# Editing a minibinder against yeast FMP46

FMP46 is a putative mitochondrial redox protein from Saccharomyces. The site addressed here ran from its N-terminal helix, across a loop and neighbouring strands, to a second helical patch, mixing aromatic side chains with charged and polar ones.

Target sequence: MSFWKTLQRQPRTISLFTNDIASNIKSQKCLQLLKGDVSHRFDVEIANRFPTWDQLQYMRTSCPQGPVSLQRQIPKLDSVLKYKHTDPTFGMDLQKCVQRGLWNPKEALWVDWENKLVGNEPADIDKYIIQRK

The starting binder was a helical protein of 83 residues: SEVVEELLELMIEVYPDKARRNKDGLRDELAAMSPAERREVLREFPEQAARAVEVRRLRPGELSKEQQERLMRRIRAFAAEHQ

The predicted pose of the binder on its target:
């Protein structure tokens, strides 16, 4: 086994974007699945700011389920995608985004950056991340 | 060795979570390599690092584009120096 493959097997970061983990049942289920992994394969980052421009583009263009998953999480996604990359929305506190109708507080958004996987559903974490060998 | 320690420090800049957690294990693995095996790791490092740094730039507040470019220049120079 090559040296680099051994390094890639170390815990990887999964980001879970939420304005408030305590009030979001879907996000709590996602967190429970990832934290419950007996092999300790994941580090979960609770991200409380709107995706940066670079993050949004990566999820949209490099992650197969990115466009669909982003559409469910971000009301007015089509408008947001037309903003300048310097727009203050990118990186904005998600509670403010909820107040402005730019973030669905009842939806979940998880991102496995290294594997280019994005989704909304806890079941897809189990299927595509946990059960993955 | 000095090359192994410099490689580890650059790897921590590229993989701050993964490499930092396992620094001693990685050091032992690198030290156990033959010189030929170590040269192969060094040859592969720039391409491996470029992929990882792109992902790291995606994490909030971790790395600017300028920091990415400077880090990649350091990595490429380091790899070339030890070929």
């Amino acid at each position: 086994m090559s040296f680099w493959k051994t390094l890639q097997r170390q815990p990887r970061t999964i980001s879970l974007f939420t304005n408030d983990i305590a009030s979001n049942i879907k996000s709590q289920k996602c967190l429970q699945l990832l934290k419950g992994d007996v092999s300790h394969r994941f580090d979960v980052e609770i991200a409380n700011r709107f995706p940066t421009w670079d993050q949004l583009q990566y999820m949209r263009t490099s992650c197969p389920q990115g466009p669909v998953s982003l559409q469910r999480q971000i009301p007015k996604l089509d408008s947001v995608l037309k903003y300048k990359h310097t727009d203050p929305t990118f990186g904005m506190d998600l509670q403010k985004c909820v107040q402005r109708g730019l973030w669905n507080p009842k939806e979940a958004l998880w991102v496995d950056w290294e594997n280019k996987l994005v989704g909304n559903e806890p079941a897809d974490i189990d299927k595509y991340i946990i059960q993955r060998k | 060795s000095e090359v192994v320690e410099e490689l580890l420090e650059l790897m921590i800049e590229v993989y701050p979570d993964k490499a930092r957690r396992n620094k001693d294990g990685l050091r032992d693995e690198l030290a156990a390599m033959s010189p030929a095996e170590r040269r192969e790791v060094l040859r592969e490092f720039p391409e491996q690092a470029a992929r990882a740094v792109e992902v790291r730039r995606l994490r909030p507040g971790e790395l600017s584009k300028e920091q990415q470019e400077r880090l990649m220049r350091r990595i490429r120079a380091f790899a070339a120096e030890h070929q």

In that design, binder helices 1, 2 and 3 gathered around the target's Phe3, Trp4 and Leu7, while the far end of helix 3 lay against the target's Tyr58 and Trp113. A script chose the edits, making each mutant from the running best. All structures and binding outcomes here were computational predictions, and none was measured.

## Along the binder's third helix

The first mutant, E54F, ranked worse than the starting design. The binder's Glu54, in helix 3, had made no steady contact with the target. Phenylalanine offered a ring that might pack against nearby aromatics, but the mutant could not be placed on the target with confidence, so contacts did not explain the result.

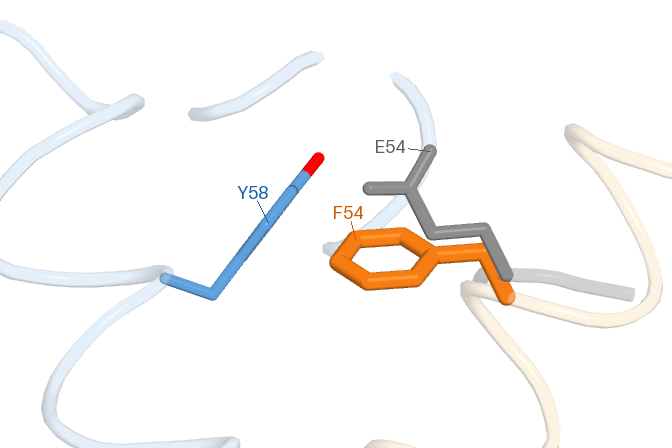
E54F near the target's Tyr58, with the old side chain in gray, the new one in orange and target residues in blue. Each close-up shows one of several predicted models, with close polar atoms joined by dashes; the text follows the consensus of the predictions, so the two can differ.

E44D, earlier in the same helix, also ranked lower. The binder's Glu44 had packed against the target's Trp4 and hydrogen-bonded to it. Aspartate keeps the charge but is one carbon shorter, and may have lacked the reach. No reliable pose emerged to confirm this.

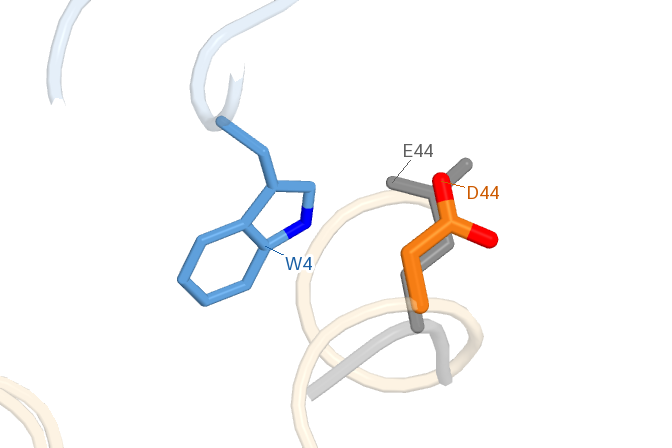
E44D beside the target's Trp4, with the mutant laid onto the earlier design's pose.

## Around the target's N-terminal helix

A mutant combining E29I, F45I and Q48W was expected to be a weaker binder than the start. The binder's Glu29, in helix 2, had rested on the target's Phe3, while Phe45 and Gln48 in helix 3 lay against the target's Trp4. Moving this much bulk around could have spoiled the fit, but the binding mode was uncertain and no single edit could be blamed.

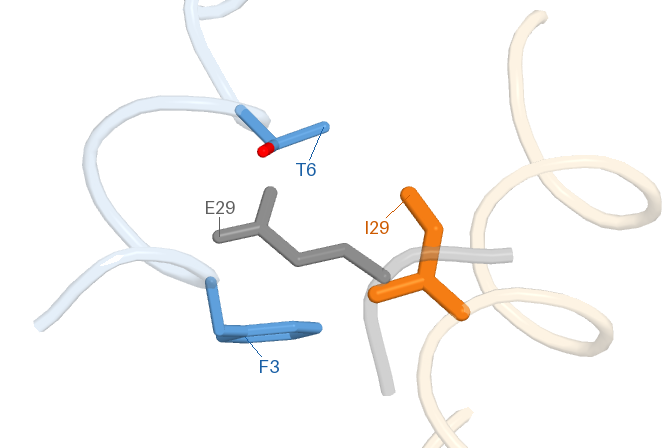
E29I with the target's Phe3 and Thr6.

R21Y, N22T and Q48L together ranked worse. In binder helix 2, Arg21 had formed a salt bridge with the target's Asp43, and Asn22 had touched the target's Gln10. Tyrosine cannot supply that positive charge, and leucine removed the amide that binder Gln48 held beside the target's Trp4. Either might have mattered, though the model found no convincing placement.

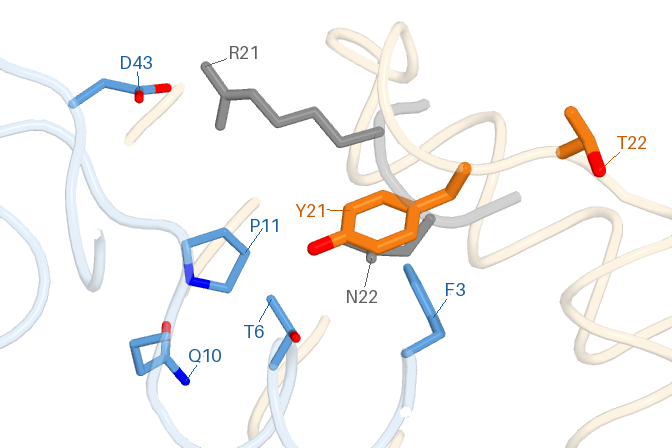
R21Y and N22T among the target's Phe3, Thr6, Gln10, Pro11 and Asp43.

Next came E29D, E44K and F45Y, which ranked below the start. These edits shortened the binder's side chain at target Phe3, then reversed a charge and added a hydroxyl beside target Trp4. The pose was again unresolved. Lysine cannot accept a hydrogen bond as glutamate does, which was one plausible cost.

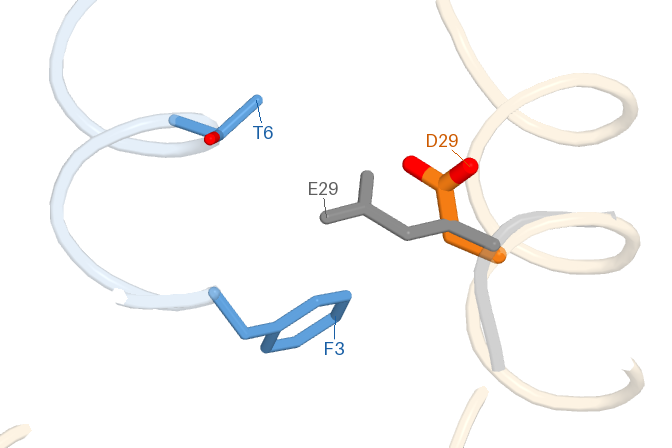
E29D near the target's Phe3 and Thr6, with the mutant overlaid on the earlier design's pose.

## The target's Tyr58 and Trp113 patch and its surroundings

With L58F, the design was expected to be a weaker binder. The binder's Leu58, at the end of helix 3, had nestled among the target's Asp54, Gln55, Tyr58 and Trp113, with a backbone hydrogen bond to Gln55. A rigid ring may have been too bulky there, although the prediction gave no dependable complex to inspect.

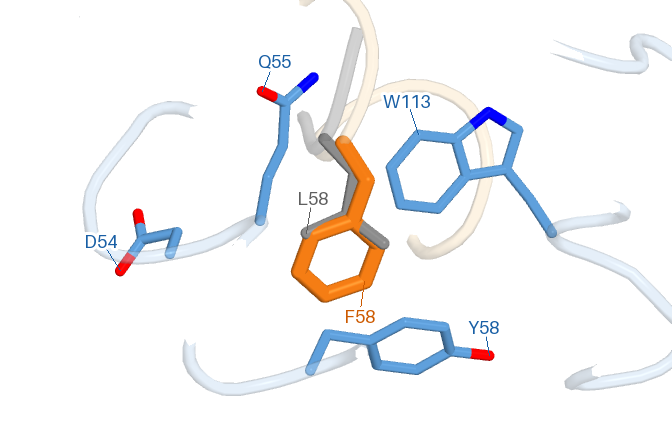
L58F amid the target's Asp54, Gln55, Tyr58 and Trp113.

The combination of K18E, N22D and P60Y ranked lower too. The binder's Lys18, in helix 2, had packed on the target's Gln10 and Arg12 and paired with its Glu114, so the edit put an acid where it could repel a former partner. The other edits replaced binder Asn22 at target Gln10 and the binder's loop residue Pro60 at target Gln55. Without a trustworthy pose, their effects remained unknown.

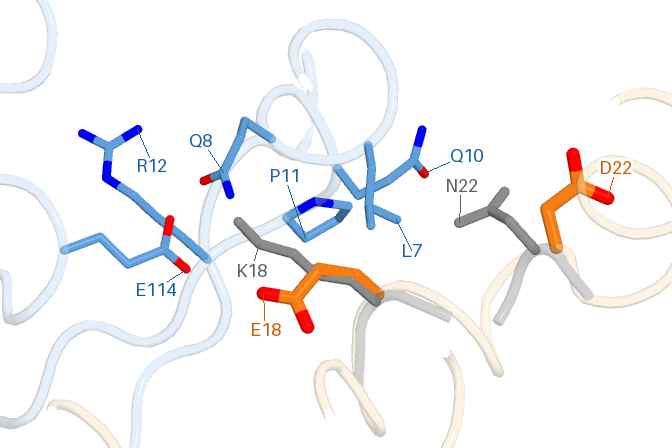
K18E and N22D near the target's Gln10, Arg12 and Glu114, with the mutant laid onto the earlier design's pose.

A mutant carrying E54F, L58M and P60G ranked far better than the start and became the running best. Where the binder's Glu54 had lacked a steady partner, Phe54 packed against the target's Tyr58, Trp113 and Glu114. Binder Met58 kept the backbone hydrogen bond to target Gln55 and the packing on Tyr58 and Trp113, while Gly60 only grazed the target's Glu45 and Gln55.

The whole pose shifted as well. Binder Met11 moved from the target's Phe3 to Trp4, binder Ala19 and Asn22 gained contacts with Leu7 and Phe3 respectively, and binder Lys18 stopped packing on Gln10 and Arg12. Since E54F alone had ranked worse, the ring apparently depended on its context. Flexible methionine and glycine may have let it settle against the target's aromatics, but the gain belonged to the three edits together.

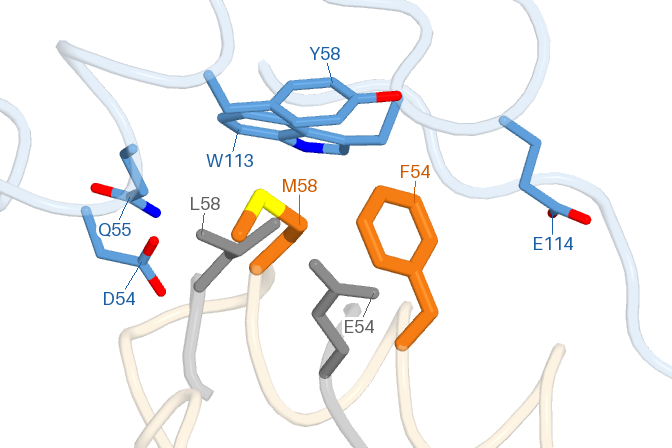
L58M and E54F with the target's Asp54, Gln55, Tyr58, Trp113 and Glu114.

On this new background, E44K, F45L and M58Y ranked far worse. The binder's Glu44 had by now added a salt bridge with the target's Lys5, so lysine risked repulsion. Leucine removed binder Phe45's ring from target Trp4, and tyrosine put a stiff ring where binder Met58 had met the target's aromatics. Both ends of the interface were altered, and no credible pose was found.

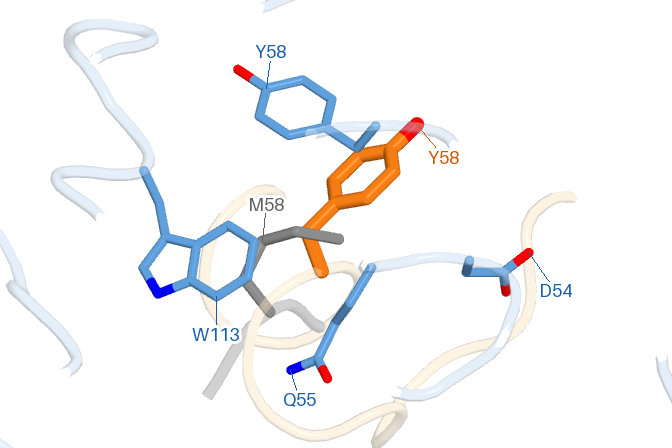
M58Y facing the target's Asp54, Gln55, Tyr58 and Trp113.

## Binder positions outside the contact surface

P46L was expected to be a stronger binder and was carried forward as the running best. Neither proline nor leucine at this helix 3 position touched the target steadily. Nearby, though, binder Glu44 gained packing on the target's Trp4 and binder Gln48 gained a hydrogen bond to its Gln8. Binder Tyr15 also met target Gln10, while binder Arg51 and Val55 lost packing on Gln10 and Thr13 respectively. Proline disrupts a helix's backbone hydrogen bonding, so replacing it may have helped helix 3 present its neighbours to the target.

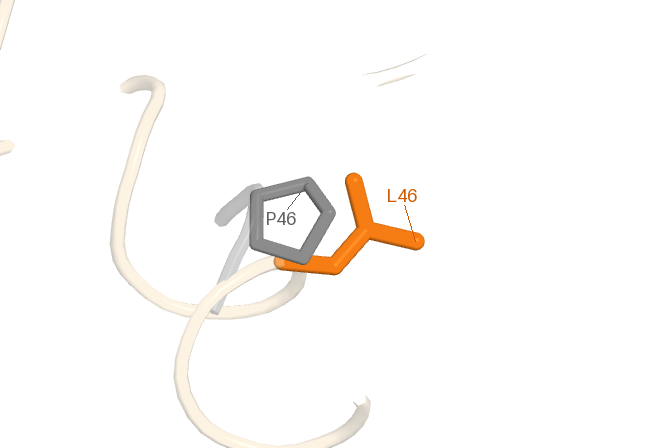
P46L, with no target residue close enough to be drawn.

H82N ranked about the same as the running best and was not kept. The position lay in binder helix 4, where neither histidine nor asparagine had a steady target contact.

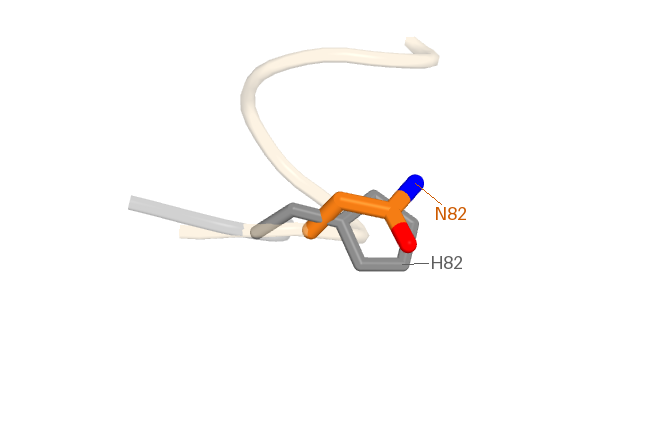
H82N, too far from the target for any of its residues to appear.

## Across the two aromatic patches

Adding M11I, E44D and H82N to the running best gave a mutant that ranked worse. In binder helix 1, Ile11 packed on the target's Trp4 as methionine had. Binder Asp44, however, only brushed Trp4 and Gln8, giving up glutamate's hydrogen bonds to both and its salt bridge with target Lys5. Binder Gln48 lost its hydrogen bond to Gln8, although binder Lys18 gained one to target Gln10. H82N alone had changed little and E44D alone had ranked lower on the starting design, making the shortened acid the leading suspect, though M11I was never tested separately.

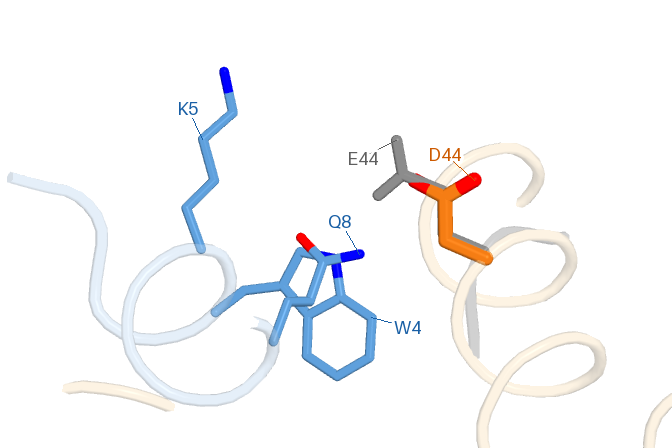
E44D with the target's Trp4, Lys5 and Gln8.

N22F, F45L and M58L ranked far below the running best, even though every new side chain touched the target. Binder Phe22 kept asparagine's contact with Phe3 and added Thr6, Leu45 stayed on Trp4, and Leu58 recovered the contacts it had in the starting design. Elsewhere, binder Tyr15 gained packing on Trp4 and binder Arg59 a hydrogen bond to Thr13. But binder Phe54 lost the target's Trp113, Glu44 stopped packing on Trp4, and Arg59 lost its salt bridge with the target's Asp43. Those losses may have outweighed the gains, though the edits could not be separated.

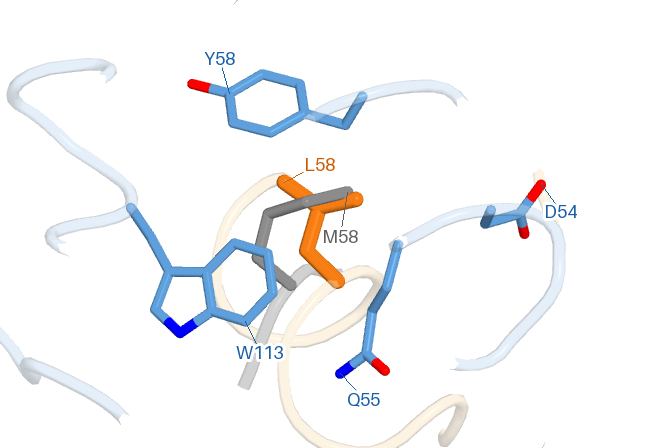
M58L against the target's Asp54, Gln55, Tyr58 and Trp113.

The mutant with N22E, V55K and M58D was expected to be a much weaker binder. It put charges at three uncharged binder positions: Asn22 on the target's Phe3, Val55 (helix 3) on its Glu114, and Met58 on its Tyr58 and Trp113. Lysine might have paired with Glu114, but aspartate seemed poorly suited to an aromatic patch beside the target's own Asp54. The pose was too uncertain to check either idea.

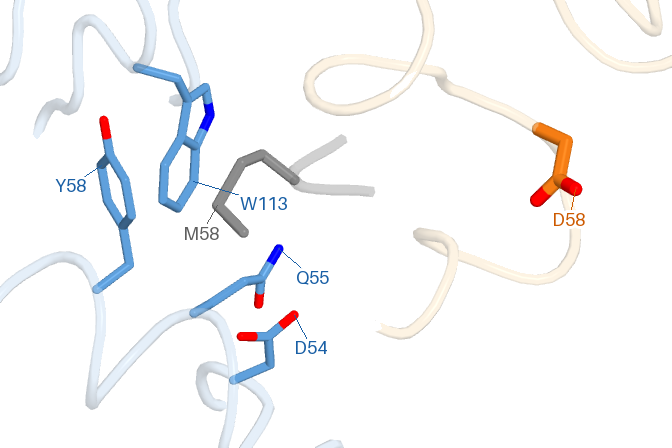
M58D near the target's Asp54, Gln55, Tyr58 and Trp113, with the mutant overlaid on the earlier design's pose.

## From the target's Phe3 to its Gln10

G25Y ranked lower than the running best. The binder's Gly25, in helix 2, had scarcely reached the target's Phe3, and tyrosine did pack against it. However, binder Ala19 lost target Leu7 and binder Gln48 lost its hydrogen bond to target Gln8, suggesting that the added bulk nudged the binder out of position.

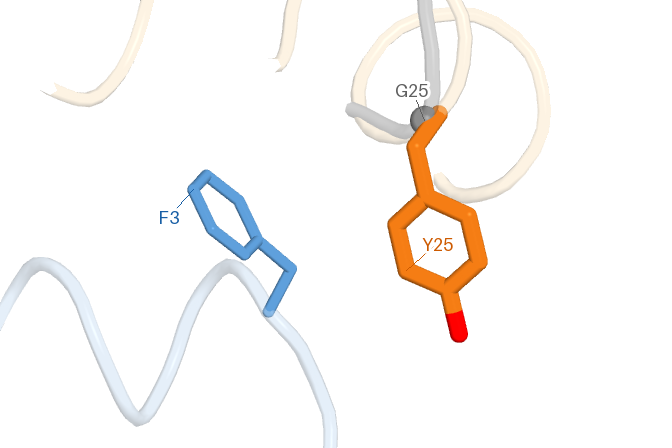
G25Y next to the target's Phe3.

A52V left the ranking essentially unchanged, so the running best stood. The binder's Ala52, in helix 3, had no steady contact, and valine just skimmed the target's Gln10. Binder Gln48 switched its hydrogen bond to the backbone of target Gln8, Val55 regained target Thr13, and Arg51 lost its bond to the Gln10 backbone. These trades appeared to cancel.

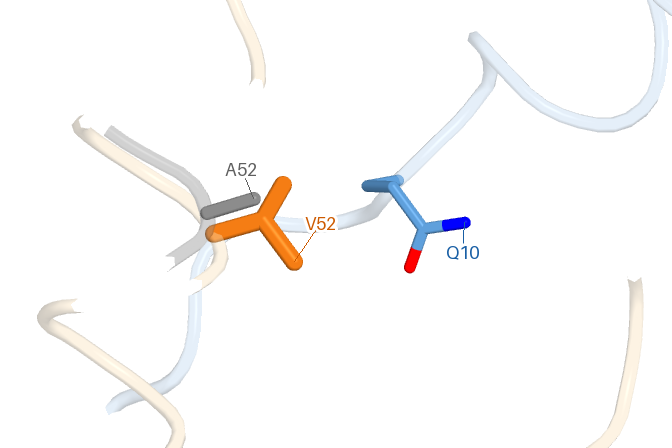
A52V near the target's Gln10.

E44F was expected to be a weaker binder than the running best. The new ring packed on the target's Trp4 and Gln8 but could not replace glutamate's hydrogen bonds or its salt bridge with Lys5. Binder Gln48 also let go of Gln8, and binder Gly60 lost its backbone hydrogen bond to target Glu45. Packing alone seemed insufficient here.

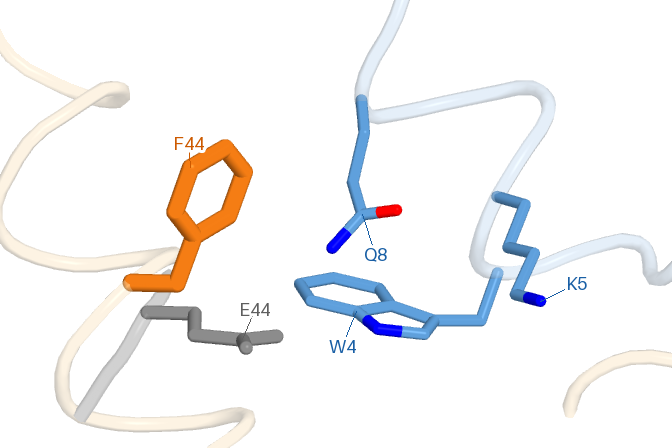
E44F with the target's Trp4, Lys5 and Gln8.

## The whole interface

The best design overall carried E54F, L58M and P60G, followed by P46L. It ranked far better than the start, and its interface was predicted with confidence.

Final sequence: SEVVEELLELMIEVYPDKARRNKDGLRDELAAMSPAERREVLREFLEQAARAVFVRRMRGGELSKEQQERLMRRIRAFAAEHQ

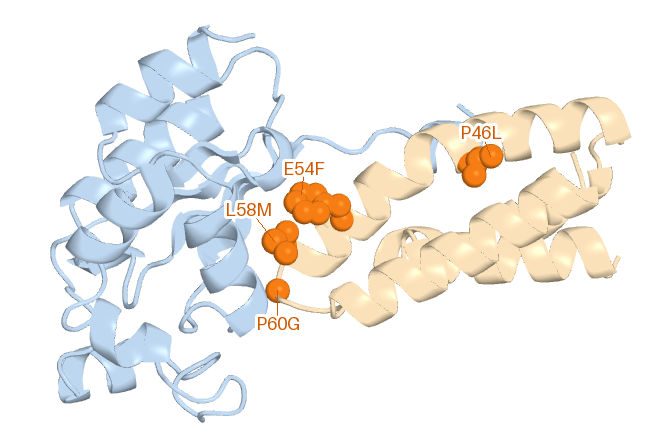
The final complex, with the target in pale blue, the binder in pale orange and side chains that differ from the start as orange spheres.

The predictions favored a binder that covered both aromatic patches. At the target's Phe3, Trp4 and Leu7, that meant a largely nonpolar surface built from binder Met11, Tyr15, Ala19, Leu26, Val41 and Phe45, edged by Asn22 and Glu29. At the target's Tyr58 and Trp113, it meant an aromatic ring at binder position 54 together with flexible methionine at 58 and glycine at 60. Between them, leucine was preferred to proline at binder position 46.

Polar contacts framed this packing. Binder position 44 favored glutamate, long and acidic enough to engage the target's Trp4, Lys5 and Gln8, with binder Gln48 also bonding to Gln8. Binder Arg51, Arg57 and Arg59 paired with the target's Glu114, Asp54 and Asp43 respectively, though none was edited to test its worth.

The predictions argued against shortening Glu44 or making it aromatic, placing tyrosine at binder position 25, and installing Phe54 without its companion edits. Mutants with lysine at binder position 44, a replacement for Phe45, or a ring or acid at binder position 58 also ranked lower, although most of that evidence came from combined edits.